The target is a phosphopantetheine-binding protein from Streptomyces.

Target sequence: MTDDRFENLLRARLPHLPADEPLRDDADLTQLGLDSMQAMELLFDLEEEAGITVPDSAMNAETFATPASLRAVVDQQAEEAA

Starting antibody Fv, with each chain numbered sequentially: VH: EVQLVESGGGLIQPGGSLRLSCVVSGFTSGGIWNSWIRQAPGKGLEWVSVIIGDRRAFYADSVKGRFTISRDSSQNTLYLQMNSLRAEDTAVYYCARKSSPDTAWGQGTLVTVSS VL: DIQMTQSPSPLSASVGDRVTITCQASQDFITDLNWYQQKPGKAPKLLIHDTDKRQAGVPSRFSGSGSGTDFTFTISSLQPEDIATYYCQQEDIHYDTFGGGTKVEIK

Predicted complex (target, then binder):
């Protein structure tokens, strides 16, 4: 998954991030408006786009804490699926 | 307006099985989160299970391996298959559907597990 | 699993009193913390979602606050119709946990 595709999917679920503000890799996603419902919708979008299945053990608050932590899980699953 | 109606409760002996149904009518967009919550008589609320979309199901430790949540292909009926029932499963069972920012609840169906 | 410890329970207060209910998580977790009202014989009703966001139609006397593991629900001026049991709920990505409930009574 490209960095641009990843960022676009993530921004769609962050209602408190201004459209002109960069999304930092260490941004607090919960503070930017990611709740549990939006996190699961985002996860489904990422799984479909990347052709992966995220294991239940990775479905936790740590995974969704920042863009970096979320990307790391997605990239790991994409490498394992390849 | 979302409406949920539970059915299938009743009296059953320990070790028995029941299947609960929850018919969902009316929609708001985006609601993919469907849950069962139970309340033992005179006690508090206890989350039981969730199915998210038609893909992922999760369970409380107290019911894992005994209960199965599912939906039909139309996604308008939610089920809870309850096997190996125990006395501590006695409760009113509610279904709920989360459609941010709202959560709609049914009125519940009573399951009594007693000899 | 995360446990939610809710206090006080029960609670007696007079009409017009400020009522405060607290909820503490057993672990640092977090996505959402919600507050429900349940009247006898009725399904629970969501009042506050995501710590401090009132649902449509919920009177302004109801509020929520908190962060980390410590959360507070407040009724600024208790009314007779507020007699109910109140529950906090932690929503995580794949499981929920309810507090034990606080039954609010008029003394």

Every structure here, and every gain, loss or tie in binding, is a computational estimate rather than a measurement.

The first design carries heavy p.Arg56Phe, in CDR-H2, and one would expect it to bind about as tightly as the starting antibody. Arginine forms salt bridges with target Glu47 and Asp56 and a hydrogen bond to the Val54 backbone. Phenylalanine gives these up to lie against target Met40, Leu43, Phe44 and Asp56. Nonpolar contact seems to offset the lost polar bonds, and the start remains the running best.

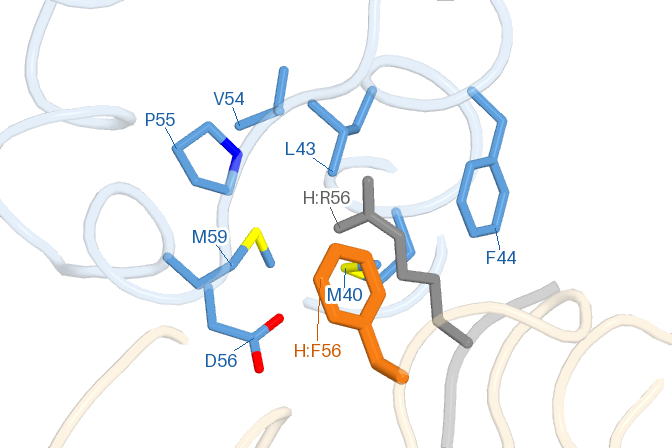
Heavy p.Arg56Phe near target Met40, Leu43, Phe44 and Asp56, with the old side chain gray, the new one orange and target residues blue. Each close-up shows one of several predicted models, with close polar atoms joined by dashes; the text counts only contacts that most of the models share.

For heavy p.Gly53Asn, also in CDR-H2, our model estimates a boost in binding. Glycine only grazes target Phe44, whereas asparagine rests against that ring and hydrogen-bonds to target Glu41. A small polar side chain plausibly suits a spot where an acid and an aromatic sit together. This design becomes the running best.

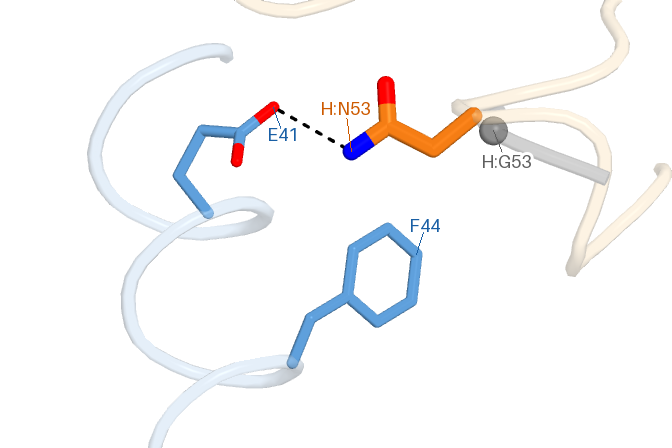
Heavy p.Gly53Asn with target Glu41 and Phe44.

Heavy p.Trp33Met, in CDR-H1, likely disfavors complex formation. The broad tryptophan ring covers target Ser36, Met37 and Met40, while methionine reaches only Met37. The salt bridge from heavy Arg55 to target Glu47 also disappears. A slim, flexible chain appears unable to cover this stretch of helix, so tryptophan stays.

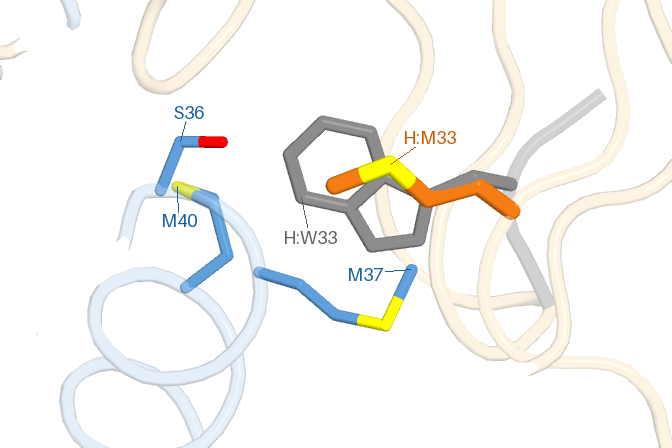
Heavy p.Trp33Met with target Ser36, Met37 and Met40.

A note on heavy p.Arg56Tyr: it weakens predicted affinity. Tyrosine hydrogen-bonds to target Glu47 and touches Met59, but loses arginine's salt bridges, backbone bond and contact with Phe44. Heavy Ile52 and Arg55 lose target Phe44 too. Unlike phenylalanine earlier, this ring finds no new nonpolar partners, which may explain why it is rejected.

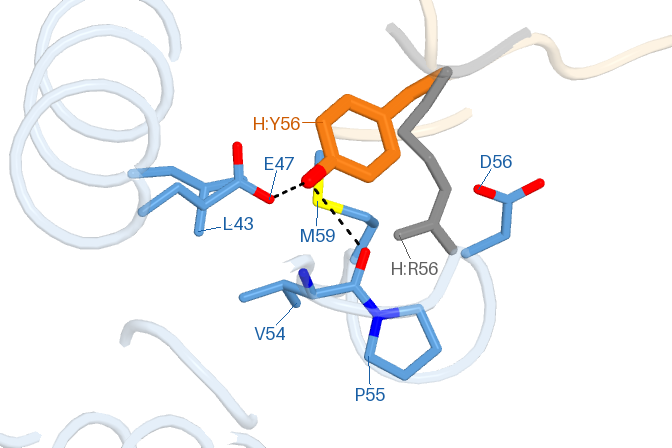
Heavy p.Arg56Tyr near target Glu47, Val54, Asp56 and Met59, with the old binder laid onto the new pose.

Applied to the running best, heavy p.Asn53Leu is predicted to be neutral for binding. Leucine sits against target Glu41 and Phe44 but cannot make asparagine's hydrogen bond. Since the two do about equally well, filling the space left by glycine may matter more than the bond. Asparagine is kept.

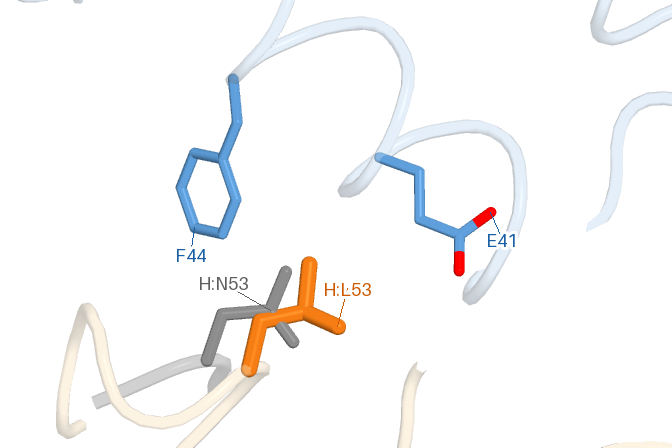
Heavy p.Asn53Leu with target Glu41 and Phe44.

The next design pairs heavy p.Ile52Trp with heavy p.Arg55Asn, both in CDR-H2, and one would expect it to bind about as tightly as the running best. Tryptophan keeps isoleucine's contacts with target Met40 and Phe44 and adds Leu43 and Met59. Asn55, however, loses arginine's hold on target Phe44 and Glu47, and heavy Asn53 disengages. Gains and losses may cancel, and neither edit is carried forward.

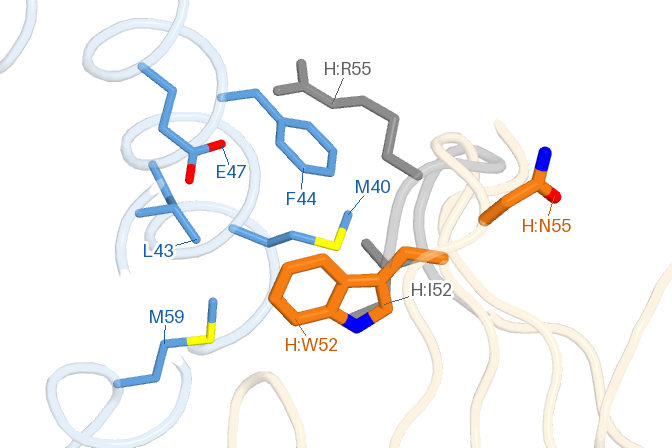
Heavy p.Ile52Trp and p.Arg55Asn with target Met40, Leu43, Phe44, Glu47 and Met59.

With heavy p.Ile52Val and heavy p.Arg55Tyr together, our model estimates diminished binding. The shorter valine still touches target Phe44 but no longer reaches Met40. Tyrosine keeps arginine's contact with target Phe44, while the salt bridge to Glu47 becomes a hydrogen bond. Either loss could be responsible, and both edits are dropped.

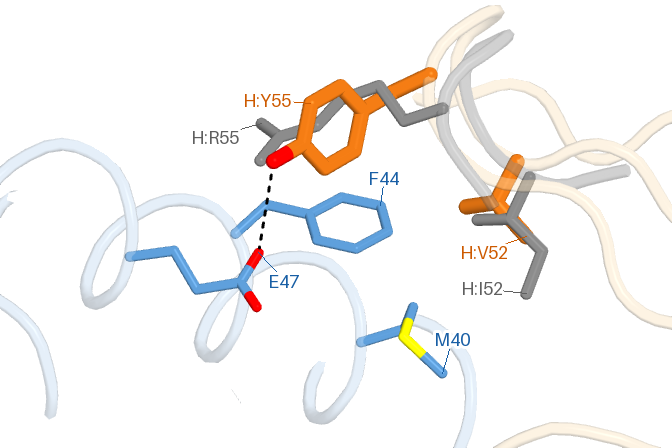
Heavy p.Arg55Tyr and p.Ile52Val with target Met40, Phe44 and Glu47.

Combining heavy p.Gly31Ser in CDR-H1 with light p.Thr31Asn in CDR-L1 likely leaves complex formation about the same. Serine's hydroxyl gives a hydrogen bond to target Glu41, which glycine hardly reaches. On the light chain, threonine's contact with target Ser36 gives way to a faint brush with Thr30 and Asp35. One change may offset the other, and the running best stands.

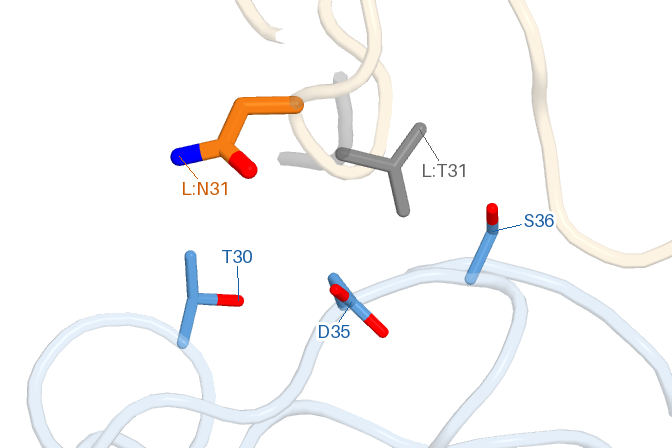
Light p.Thr31Asn with target Thr30, Asp35 and Ser36.

A note on heavy p.Gly31Ser paired with light p.Ile30Ala, in CDR-L1: together they improve predicted affinity. Serine again bonds to target Glu41 and now also nestles against it. Light position 30 exchanges target Ala61 for Thr30. Light Ile93 picks up Ala61 and a backbone hydrogen bond to target Ser36, though light His94 loses its bond to the target Met59 backbone. The smaller alanine may let the light loops settle differently, but neither edit is tested alone. Both join the running best.

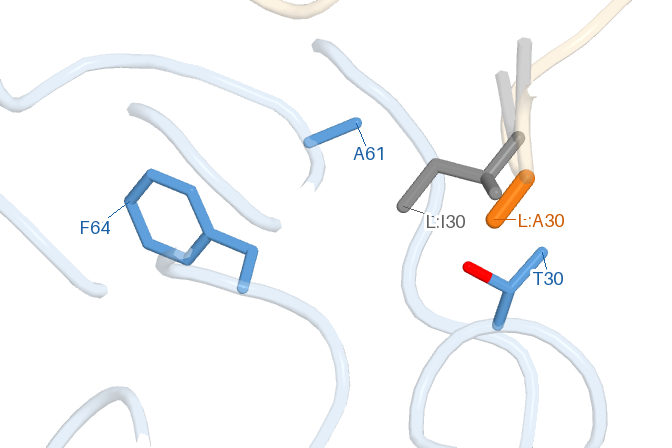
Light p.Ile30Ala with target Thr30, Ala61 and Phe64.

Applied to this binder, heavy p.Arg56Lys is predicted to be detrimental. Lysine keeps the salt bridge to target Asp56 and the contacts with Phe44 and Met59, but misses Glu47 and the Val54 backbone. Charge alone is apparently not enough: arginine's flat, branched tip can serve several partners at once. Arginine stays.

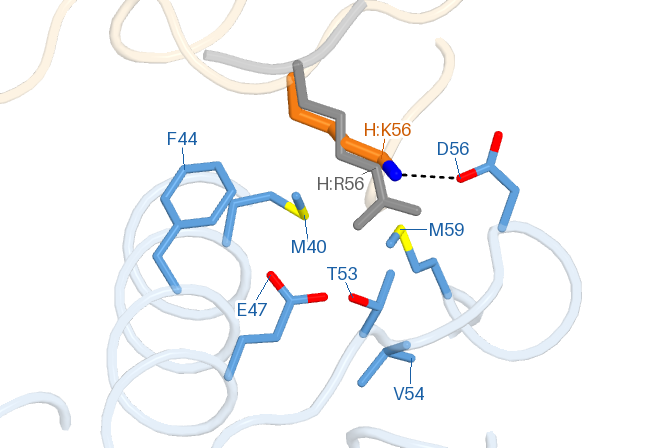
Heavy p.Arg56Lys with target Phe44, Glu47, Val54, Asp56 and Met59.

Given light p.Thr31Gln and light p.Ile93Ser, the latter in CDR-L3, one would expect weaker binding than the running best. Glutamine reaches the target Ser36 backbone, where threonine merely skims Thr30. Serine retains target Met40 and Phe64 and bonds to the Met59 backbone, but lacks isoleucine's wider fit across Met59, Asn60 and Ala61 and its backbone bond to Ser36. New polar bonds may not repay the lost nonpolar bulk, and the pair is set aside.

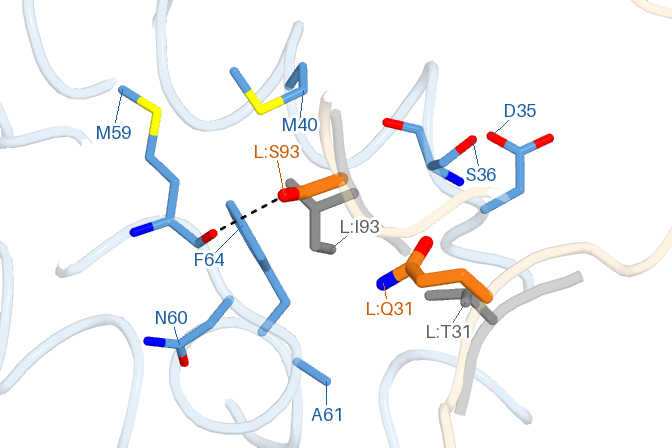
Light p.Ile93Ser and p.Thr31Gln with target Ser36, Met40, Met59, Asn60, Ala61 and Phe64.

For heavy p.Ile52Asn with heavy p.Ser100Phe, in CDR-H3, our model estimates greatly diminished binding. Asparagine keeps target Phe44 but leaves Met40, and it bonds to target Glu41 while heavy Asn53 loses that bond. Phenylalanine makes a fuller contact with target Met37 than serine does. Heavy Trp33 and light Ile93 both lose target Ser36. A polar group in isoleucine's greasy niche is a plausible culprit, though unproven, and neither edit survives.

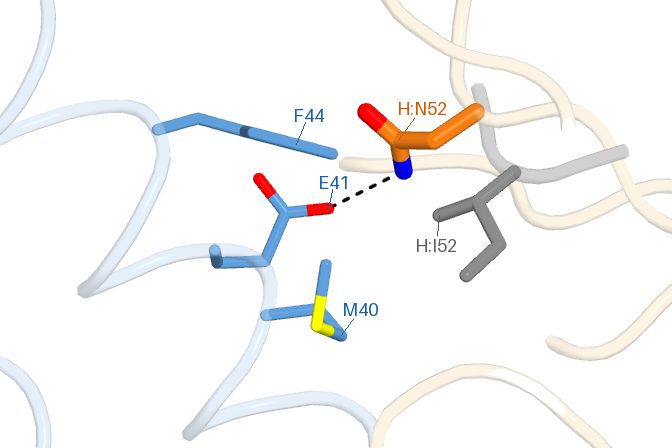
Heavy p.Ile52Asn with target Met40, Glu41 and Phe44.

Heavy p.Ile52Phe together with light p.Asp32Gly, in CDR-L1, likely disfavors complex formation strongly. Phenylalanine touches target Phe44 but not Met40. Glycine removes the like-charge pairing with target Asp35 and offers no lasting contact in return. The whole pose shifts, breaking the bonds from heavy Ser31 to target Glu41 and from heavy Arg56 to the target Val54 backbone. With so much moving, blame is hard to assign, and the design is discarded.

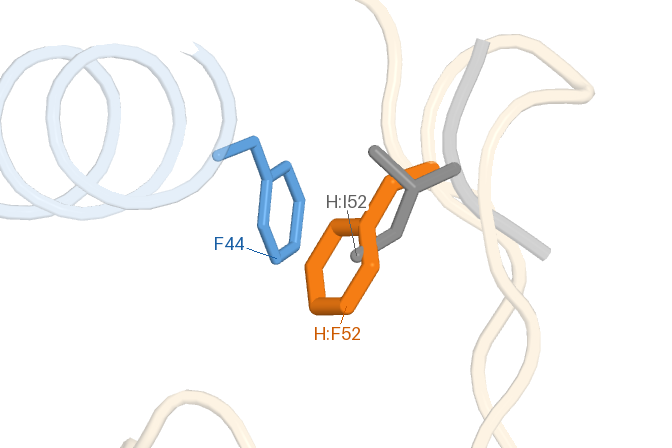
Heavy p.Ile52Phe with target Phe44, with the old binder laid onto the new pose.

A note on heavy p.Ser31Asn with light p.Asp32Asn: the pair lowers predicted affinity. Heavy Asn31 engages target Glu41 just as serine does. Light Asn32 removes the apparent repulsion from target Asp35 but makes only glancing contact there. Light Ile93 loses target Ser36 and Ala61, while light Glu91 gains a bond to Ser36. The contacts do not clearly explain the decline, and the running best is unchanged.

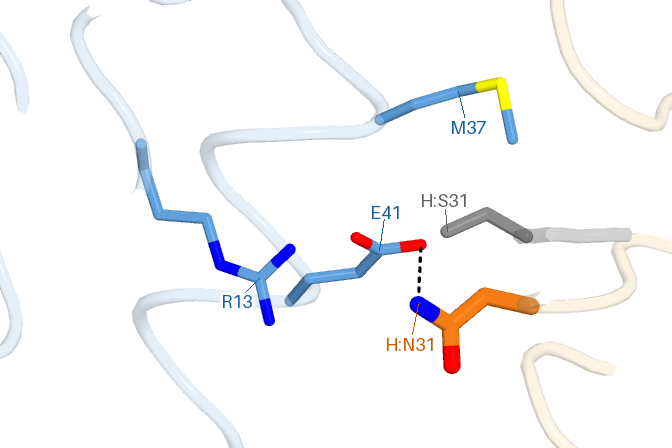
Heavy p.Ser31Asn with target Arg13, Met37 and Glu41.

Applied together, heavy p.Ser31Arg and heavy p.Phe58Tyr, in CDR-H2, are predicted to be detrimental to binding. Arginine replaces serine's hydrogen bond with salt bridges to target Glu41, Asp45 and Glu48, but also approaches the positive Arg13. Tyrosine bonds to target Asp56 yet gives up phenylalanine's contacts with Met40 and Met59, and heavy Ile52 loses Met40 as well. The salt bridges seem not to make up for uncovering these methionines, so both edits are dropped.

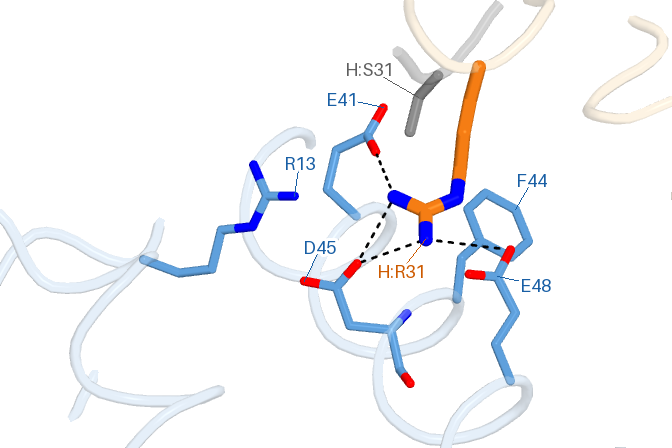
Heavy p.Ser31Arg near target Arg13, Glu41, Asp45 and Glu48, with the old binder laid onto the new pose.

With heavy p.Ser100His and light p.Asp92Phe, in CDR-L3, one would expect tighter binding than the running best. Each puts a ring where a small side chain scarcely meets the target: histidine against Met37, phenylalanine against Ala61. Light Ile93 gives up Ala61, while light Phe29 and the light Glu91 backbone gain target Ser36. Fuller coverage may help, as may removing a negative charge near an acidic target, but the edits cannot be credited separately. This becomes the running best.

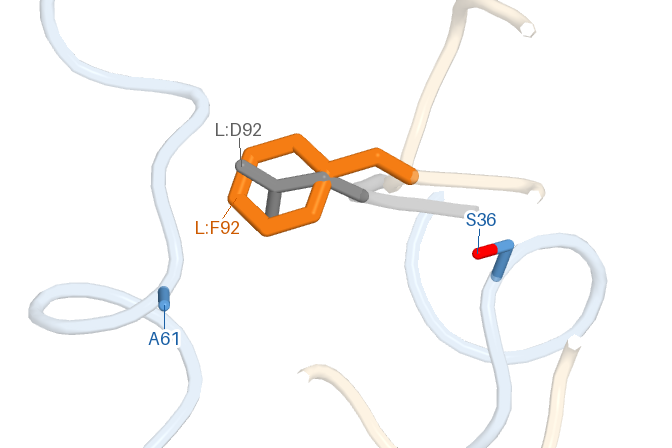
Light p.Asp92Phe with target Ser36 and Ala61.

For heavy p.Ile52Val combined with heavy p.Phe58Tyr, our model estimates a steep fall in binding. Valine again falls short of target Met40. Tyrosine keeps phenylalanine's contacts with target Met40, Asp56 and Met59, but neighboring heavy Arg56 loses its salt bridge to target Asp56. The drop is larger than these modest changes readily explain, and the pair is rejected.

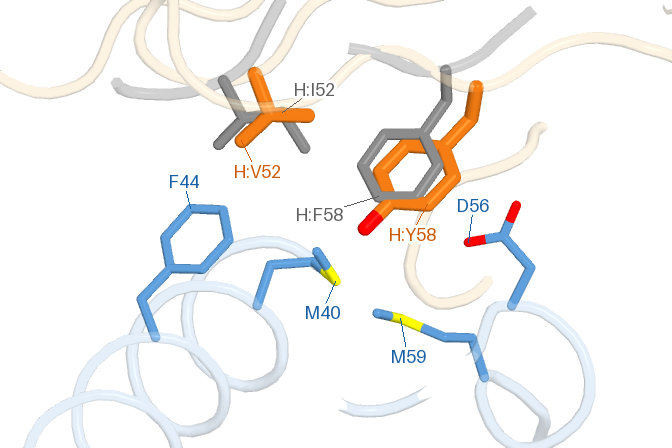
Heavy p.Phe58Tyr and p.Ile52Val with target Met40, Phe44, Asp56 and Met59.

Heavy p.Phe58Tyr with light p.His94Gly, in CDR-L3, likely disfavors complex formation by a wide margin. Tyrosine now only skims target Met40, Asp56 and Met59, and glycine abandons histidine's contacts with both methionines. The salt bridge from heavy Arg55 to target Glu47 goes too. Loosening the same nonpolar patch from both chains probably accounts for the loss, and neither edit is kept.

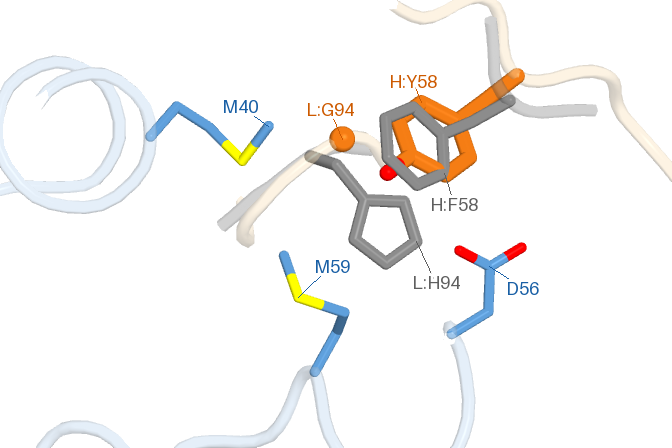
Heavy p.Phe58Tyr and light p.His94Gly with target Met40, Asp56 and Met59.

The best design overall carries heavy p.Gly31Ser, p.Gly53Asn and p.Ser100His, with light p.Ile30Ala and p.Asp92Phe. It is predicted to bind far better than the start, with moderate confidence in the modelled interface.

Final sequence: VH: EVQLVESGGGLIQPGGSLRLSCVVSGFTSGSIWNSWIRQAPGKGLEWVSVIINDRRAFYADSVKGRFTISRDSSQNTLYLQMNSLRAEDTAVYYCARKSHPDTAWGQGTLVTVSS VL: DIQMTQSPSPLSASVGDRVTITCQASQDFATDLNWYQQKPGKAPKLLIHDTDKRQAGVPSRFSGSGSGTDFTFTISSLQPEDIATYYCQQEFIHYDTFGGGTKVEIK

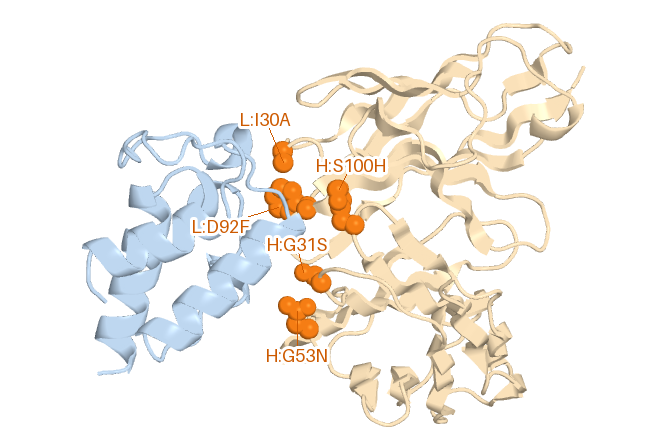
The final complex, with the target pale blue, the binder pale orange and side chains that differ from the start as orange spheres.

The predictions favor a binder that covers the target's nonpolar patch of Met37, Met40, Phe44 and Met59 with large side chains. Heavy Trp33, Ile52 and Phe58 and light Ile93 and His94 all meet at target Met40. Heavy position 52 seems to need a hydrophobic residue that reaches this methionine: isoleucine does, as does tryptophan in a paired edit, while designs with valine, asparagine or phenylalanine miss it and fare worse.

Around that patch, the predictions favor arginine at heavy 56, spanning target Glu47, Asp56 and the Val54 backbone, supported by heavy Arg55. Phenylalanine is tolerated at 56, whereas lysine and tyrosine are not. Heavy 53 does better with asparagine or leucine than with glycine, although Asn53 is not among the final model's main contacts. Serine at heavy 31 for target Glu41, a small residue at light 30, and rings at heavy 100 and light 92 for target Met37 and Ala61 are each favored as part of a pair. The best design also hydrogen-bonds to target Ser36 through light Asp32 and the CDR-L3 backbone.

The predictions argue against shrinking the side chains over the methionines or trading their coverage for extra polar bonds. Every design with tyrosine at heavy 58 fares worse, as do both that replace light Asp32 despite its closeness to target Asp35, though each of these designs carries a second edit that may share the blame.